Client: The target is a DUF4440 domain-containing protein: MSHQTPKPNELADEWAAAELGGDTASLKGIMADDFVAVGPRGFVLTKEQWISRHEAGNLKYGSFGLDEAEVRIYEDAAIMVCRQTAAGVYEDENGRYDIDESFRATLIFVKQDGSWRLAGLQLSPILGRP

The starting minibinder is: SDLDRFASEILVDFIDMMAAYAYEVRKLKEENPGLSEEEIAKMAEELYEEYMREFREALEEYRRARR

Structure prediction before any mutation:
Amino acid sequence: MSHQTPKPNELADEWAAAELGGDTASLKGIMADDFVAVGPRGFVLTKEQWISRHEAGNLKYGSFGLDEAEVRIYEDAAIMVCRQTAAGVYEDENGRYDIDESFRATLIFVKQDGSWRLAGLQLSPILGRP
Amino acid sequence: SDLDRFASEILVDFIDMMAAYAYEVRKLKEENPGLSEEEIAKMAEELYEEYMREFREALEEYRRARR
């Protein structure tokens, strides 16, 4: 039997792969229509604004991954806390900027009509500990 | 380093703001098909400056809070 809908862990992996490849078609299917992202300094993006990060060709990831994941499932909702790491380049008319980042990420999933979708993302800095 | 971490957070914010700006410029063009290219460019420039002003203010607050 083939999988019809990915579970939260699988969906997170699909999302990370789509981010790595700039795959806006996959992102549109993975993300809920009312998806919201909150950046590490509190800037808020809608689904369409998030996807637009990939549409001009300015952002190119060489790596994008999630690890240290812990998932809790509550019937039709799920919360994943993980580490998001990414490397790449952002380039536009203002300059070229190297990306080398690592954040604590909270991903919120909702089950809608039998399918899981990514509904929220919040990034926080990871503070060092001895 | 802590400075490298500050740079990463600021770069993410910059990329996010530029993505929001790009989307809003596309909406502007779609919602105003009767405006000339010059008029659209002026509106887009004003929008860009608003995002950049907010970014610079946020950066200043961030630096102040981290001291």

Consultant: Every structure and binding effect here is a computer prediction, not a measurement.

Client: The first mutant carries F14Y, A20V and Y48K. Binder F14 rests on target Y90 and Y97, A20 on target F43 and Q49, and Y48 grazes target N94. What happens?

Consultant: It is predicted to bind about as well as the start, which remains the baseline. Y14 hydrogen-bonds to target D92 and N94, V20 reaches target L45, and K48 pairs with target E93. Gains and costs may cancel.

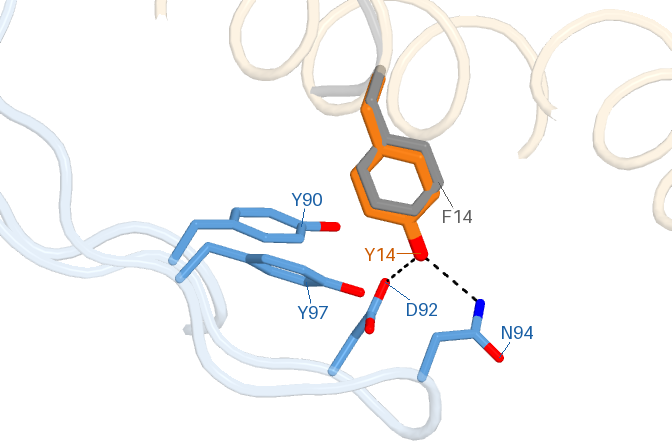
F14Y beside target Y90, D92, N94 and Y97, with the old side chain gray, the new one orange and target residues blue. Only one of the repeated predictions is pictured each time, with dashes for its possible hydrogen bonds; a bond that most other predictions lack is treated as absent in the text.

Client: What about I10V with Y23F? Binder I10 lies against target R41, and Y23 against target E48 and Q49.

Consultant: Predicted binding is essentially unchanged, so neither is kept. V10 only brushes R41, while F23 retains the tyrosine's partners, suggesting that its hydroxyl matters little.

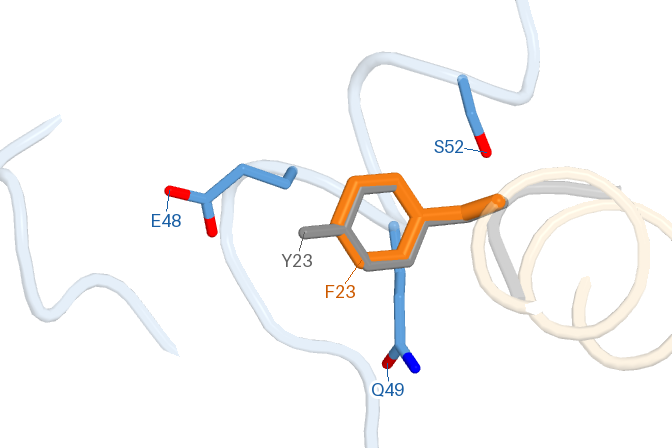
Y23F with target E48, Q49 and S52.

Client: And F14Y alone, at the ring touching target Y90 and Y97?

Consultant: This mutant is expected to be a stronger binder and becomes the baseline. The ring stays on Y90, though it leaves Y97, and the hydroxyl bonds to target D92 and N94. Tyrosine probably suits this mixed aromatic and polar patch.

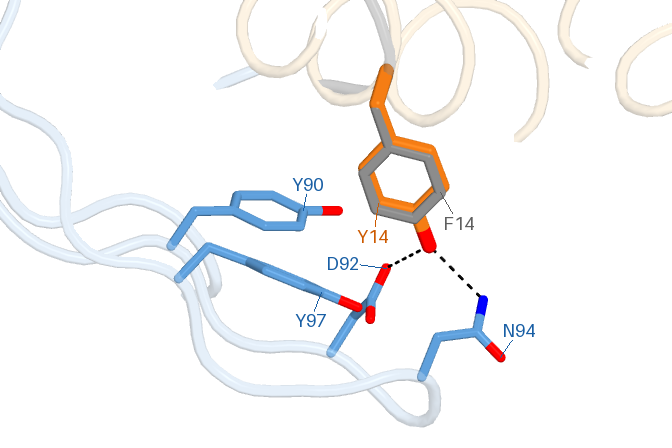
F14Y among target Y90, D92, N94 and Y97.

Client: Binder I15 sits on target Y90 and I99. How does I15L fare?

Consultant: It is predicted to bind worse, so isoleucine stays. Leucine keeps Y90 but trades I99 for target R53. The two are the same size, so the position of the branch likely matters.

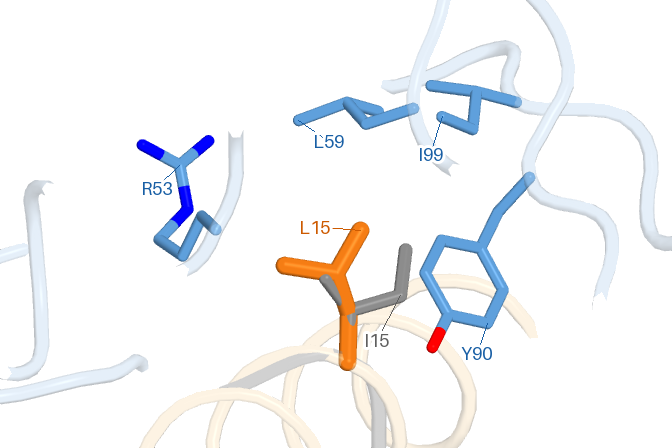
I15L with target R53, L59, Y90 and I99.

Client: Take D16E with A20Y. Binder D16 touches target F43 and L45 and forms a salt bridge with R53; A20 meets target F43 and Q49.

Consultant: The result is expected to be a much weaker binder and is dropped. E16 loses the bridge, Y20 finds no new partners, and binder A19 loses its backbone hydrogen bond to target S52. Two larger side chains a helical turn apart may crowd the interface.

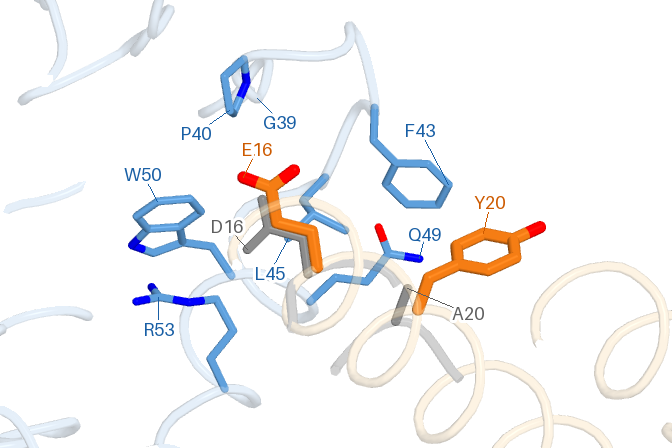
D16E and A20Y near target F43, L45, Q49 and R53.

Client: What of A19G with Y23A? Binder A19 has that bond to target S52 and touches R53, while Y23 lies on target E48 and Q49.

Consultant: Together they are predicted to bind better, giving a new baseline. G19 makes only faint contact and A23 keeps E48 and Q49. Binder I15 now reaches target R53 and L59, and binder E61 pairs with target R41. Less bulk may let the helix settle closer, though neither substitution can take the credit alone.

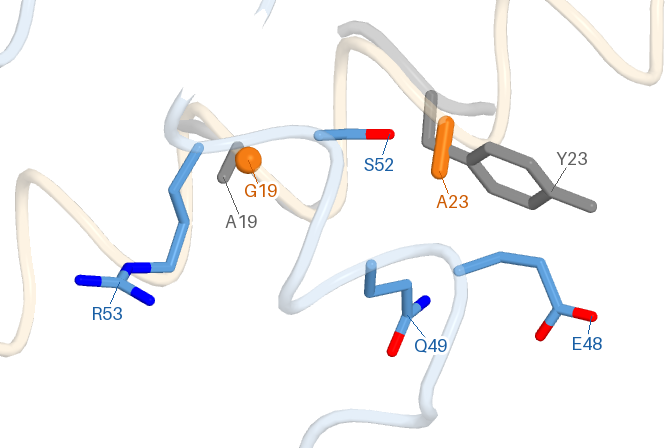
Y23A and A19G facing target E48, Q49, S52 and R53.

Client: Now D16N, M18L and A20V. Binder D16 contacts target F43, L45 and R53, M18 skims target Y90 and D92, and A20 touches target F43 and Q49.

Consultant: This mutant is predicted to bind far worse and is set aside. N16 hydrogen-bonds to R53 and L18 engages target Y90 and Y97, but N16 and V20 both leave F43. Binder L11 also loses target I99, and Y14 loses Y90. The helix may have shifted, with no single cause identifiable.

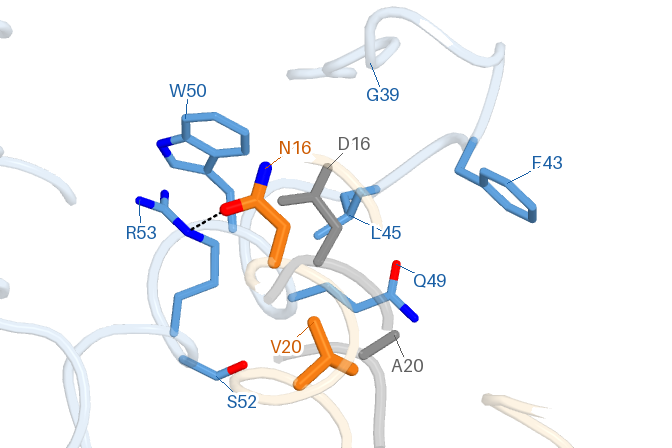
D16N and A20V around target F43, L45, Q49 and R53.

Client: How about L11F and A23Q? Binder L11 nestles against target Y97 and I99, and A23 against target E48 and Q49.

Consultant: A much weaker binder is expected, so the baseline holds. Q23 adds a hydrogen bond to E48, but F11 loses I99. The rigid ring may fit poorly, or glutamine may undo the benefit of a small residue.

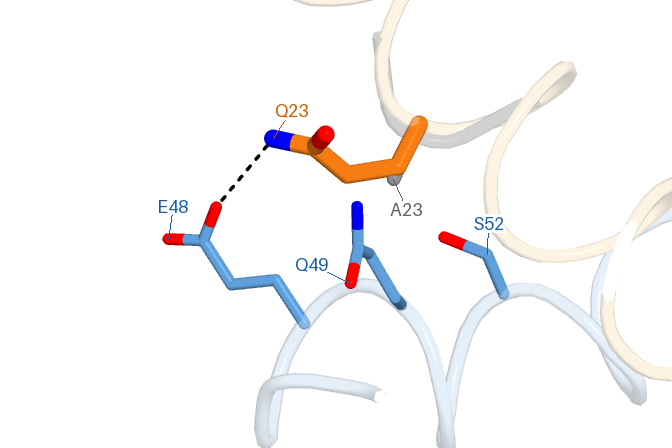
A23Q with target E48, Q49 and S52.

Client: Consider F6L with K27Q. Binder F6 touches target Y97, and K27 has no lasting target contact.

Consultant: The pair is predicted to bind worse and is not kept. Neither new residue holds onto the target. Losing Y97 could matter in this setting, as could removing the lysine's charge.

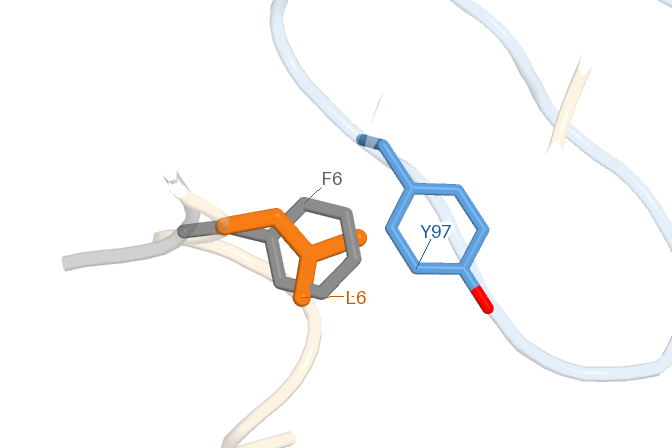
F6L near target Y97.

Client: What does A20V do by itself, where alanine meets target F43 and Q49?

Consultant: It is expected to be a weaker binder, so alanine remains. Valine has the same partners, but binder I10 and E61 lose target R41. Extra bulk may tilt the binder, and valine also favors helices less. That cost could have masked F14Y in the first mutant.

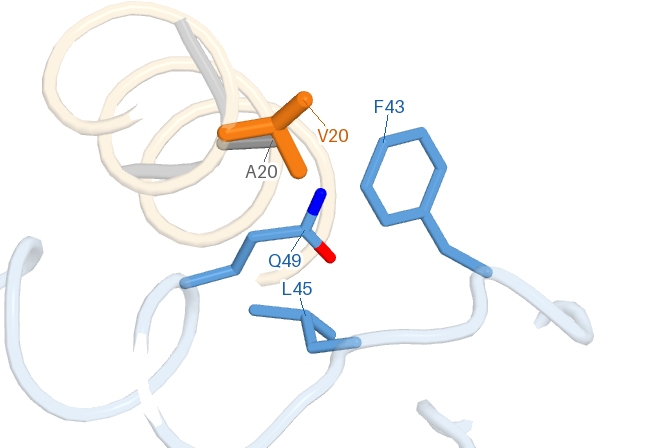
A20V against target F43, L45 and Q49.

Client: Next come D16N, A22H and R26K. Binder D16 contacts target F43, L45 and R53, A22 grazes target S52, and R26 bonds to target S52 and E55.

Consultant: The mutant is predicted to bind about equally well, leaving the baseline in place. N16 keeps F43 and L45, H22 touches target A56, and K26 retains only the E55 salt bridge. The bridge to R53 is gone, so it may be dispensable.

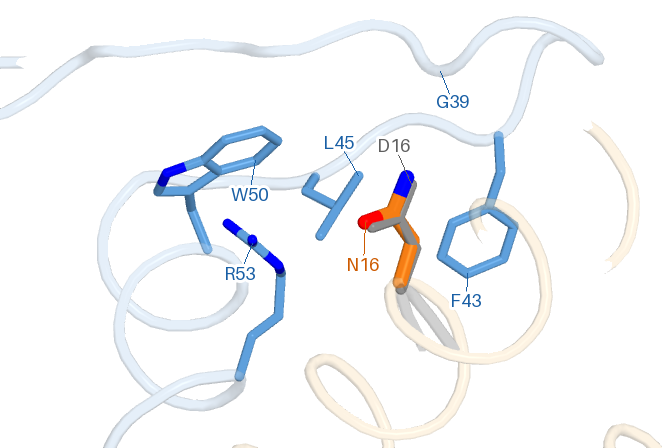
D16N with target F43, L45 and R53.

Client: And F6L, D16N and Y21F together? Binder F6 rests on target Y97, D16 on target F43, L45 and R53, and Y21 makes no consistent target contact.

Consultant: This combination is predicted to bind better, and all three are carried forward. L6 brushes target R41, N16 keeps F43 and L45, and F21 stays off the target. On the binder's second helix, F55 gains target Y97 and Y51 gains F43. The helices may repack favorably, although binder D13 loses its salt bridge to R41.

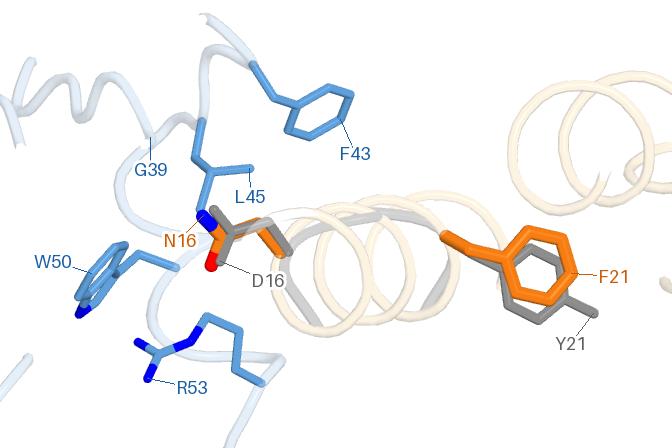
D16N and Y21F, with target F43, L45 and R53.

Client: What if L6F restores phenylalanine where leucine just brushes target R41?

Consultant: That is expected to be a much weaker binder, so leucine stays. F6 finds no stable target contact, and binder F55 loses target Y97, although the D13 bridge returns. Leucine probably leaves room for F55, a benefit that seems to depend on the accompanying substitutions, given the earlier F6L and K27Q result.

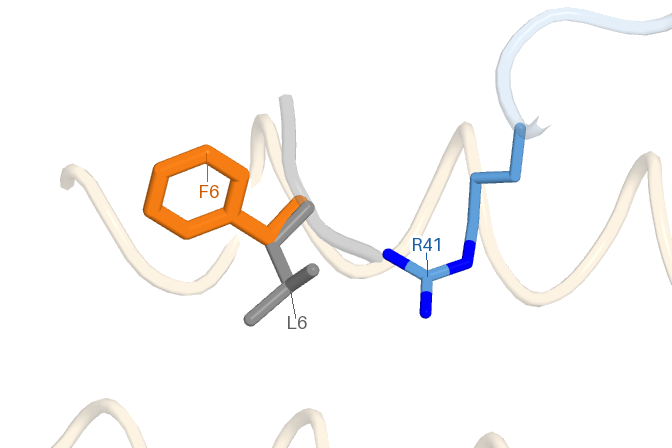
L6F near target R41.

Client: How do L6M and E9Q fare? Binder L6 lightly touches target R41, and E9 lies against target P40, R41, F103 and P125.

Consultant: They are predicted to bind far worse and are discarded. M6 sits clear of the target and Q9 loses F103. Binder F55 again leaves target Y97, and binder Y48 loses a hydrogen bond to target N94. Disturbed packing or the loss of negative charge near R41 could be responsible.

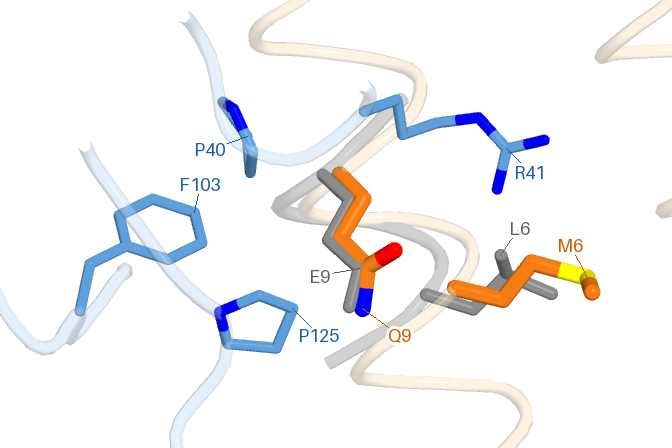
E9Q and L6M, with target P40, R41, F103 and P125.

Client: Take V12L with M18S. Binder V12 rests on target P40 and F103, while M18 skims target Y90 and D92.

Consultant: The mutant is expected to be a weaker binder, and the baseline stands. L12 keeps the same partners, S18 hydrogen-bonds to Y90, and binder N16 bonds to target R53. These contacts do not explain the decline.

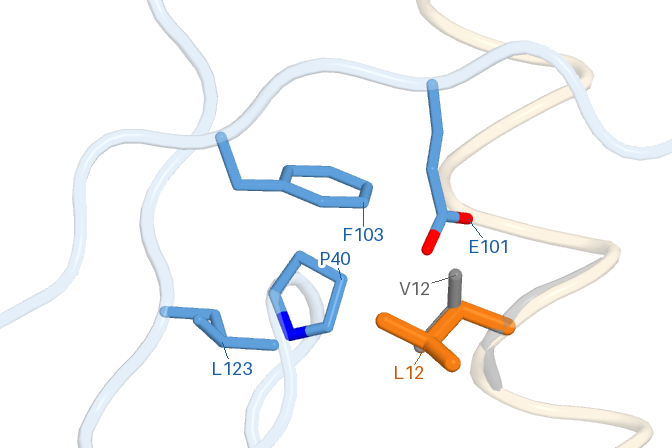
V12L among target P40, E101, F103 and L123.

Client: What about reverting with N16D and G19A? Binder N16 touches target F43 and L45, and G19 has faint contact with target Q49, S52 and R53.

Consultant: It is predicted to bind much worse, so neither reversion is kept. D16 regains the R53 salt bridge and A19 the S52 backbone bond, but binder I15 loses R53, R26 loses S52, and I10 loses target R41. The methyl may hold the helix away, or a charge beside F43 and L45 may be costly.

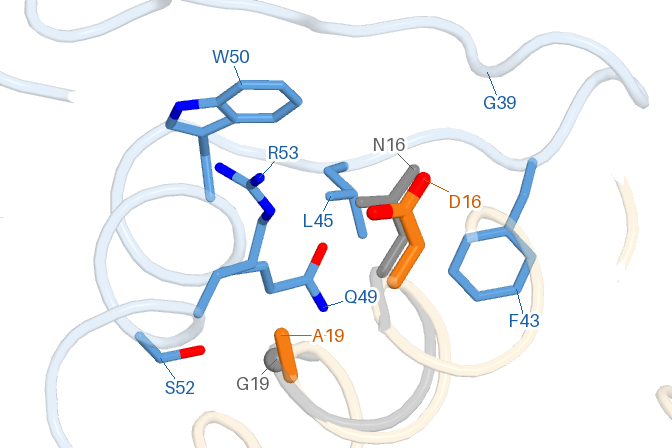
N16D and G19A near target F43, L45, S52 and R53.

Client: Which design is best overall?

Consultant: The one carrying F6L, F14Y, D16N, A19G, Y21F and Y23A. It is predicted to bind far better than the start, with a confidently modelled interface: SDLDRLASEILVDYINMMGAFAAEVRKLKEENPGLSEEEIAKMAEELYEEYMREFREALEEYRRARR

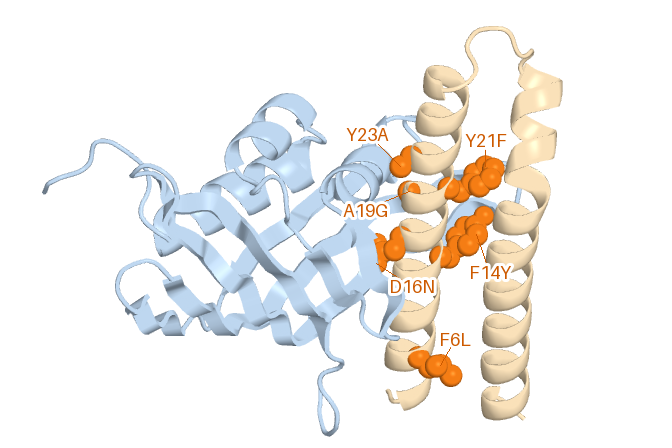
The final complex, with the target pale blue, the binder pale orange and side chains that differ from the start as orange spheres.

Client: So what does this target want from a binder?

Consultant: The predictions favor a closely fitting first helix with a nonpolar center. Binder L11 and I15 cover target I99 and its neighbors Y97 and Y90, V12 meets target P40 and F103, and M17 and A20 meet target F43. Around them, binder E9 lies by target R41 and R26 pairs with target E48 and E55, while Y51 and F55 add packing from the second helix.

Single substitutions give the clearest support to tyrosine at binder position 14, for bonding to target D92 and N94, isoleucine at 15, alanine at 20 and, in the final setting, leucine at 6. Small residues at 19 and 23 and neutral asparagine at 16 are favored only as parts of combinations.

The predictions argue against extra bulk at 20 and, less certainly, at 11, 12 and 19. They also discourage giving up nonpolar packing for a hydrogen bond or salt bridge, since several mutants gain one and are still expected to be weaker binders.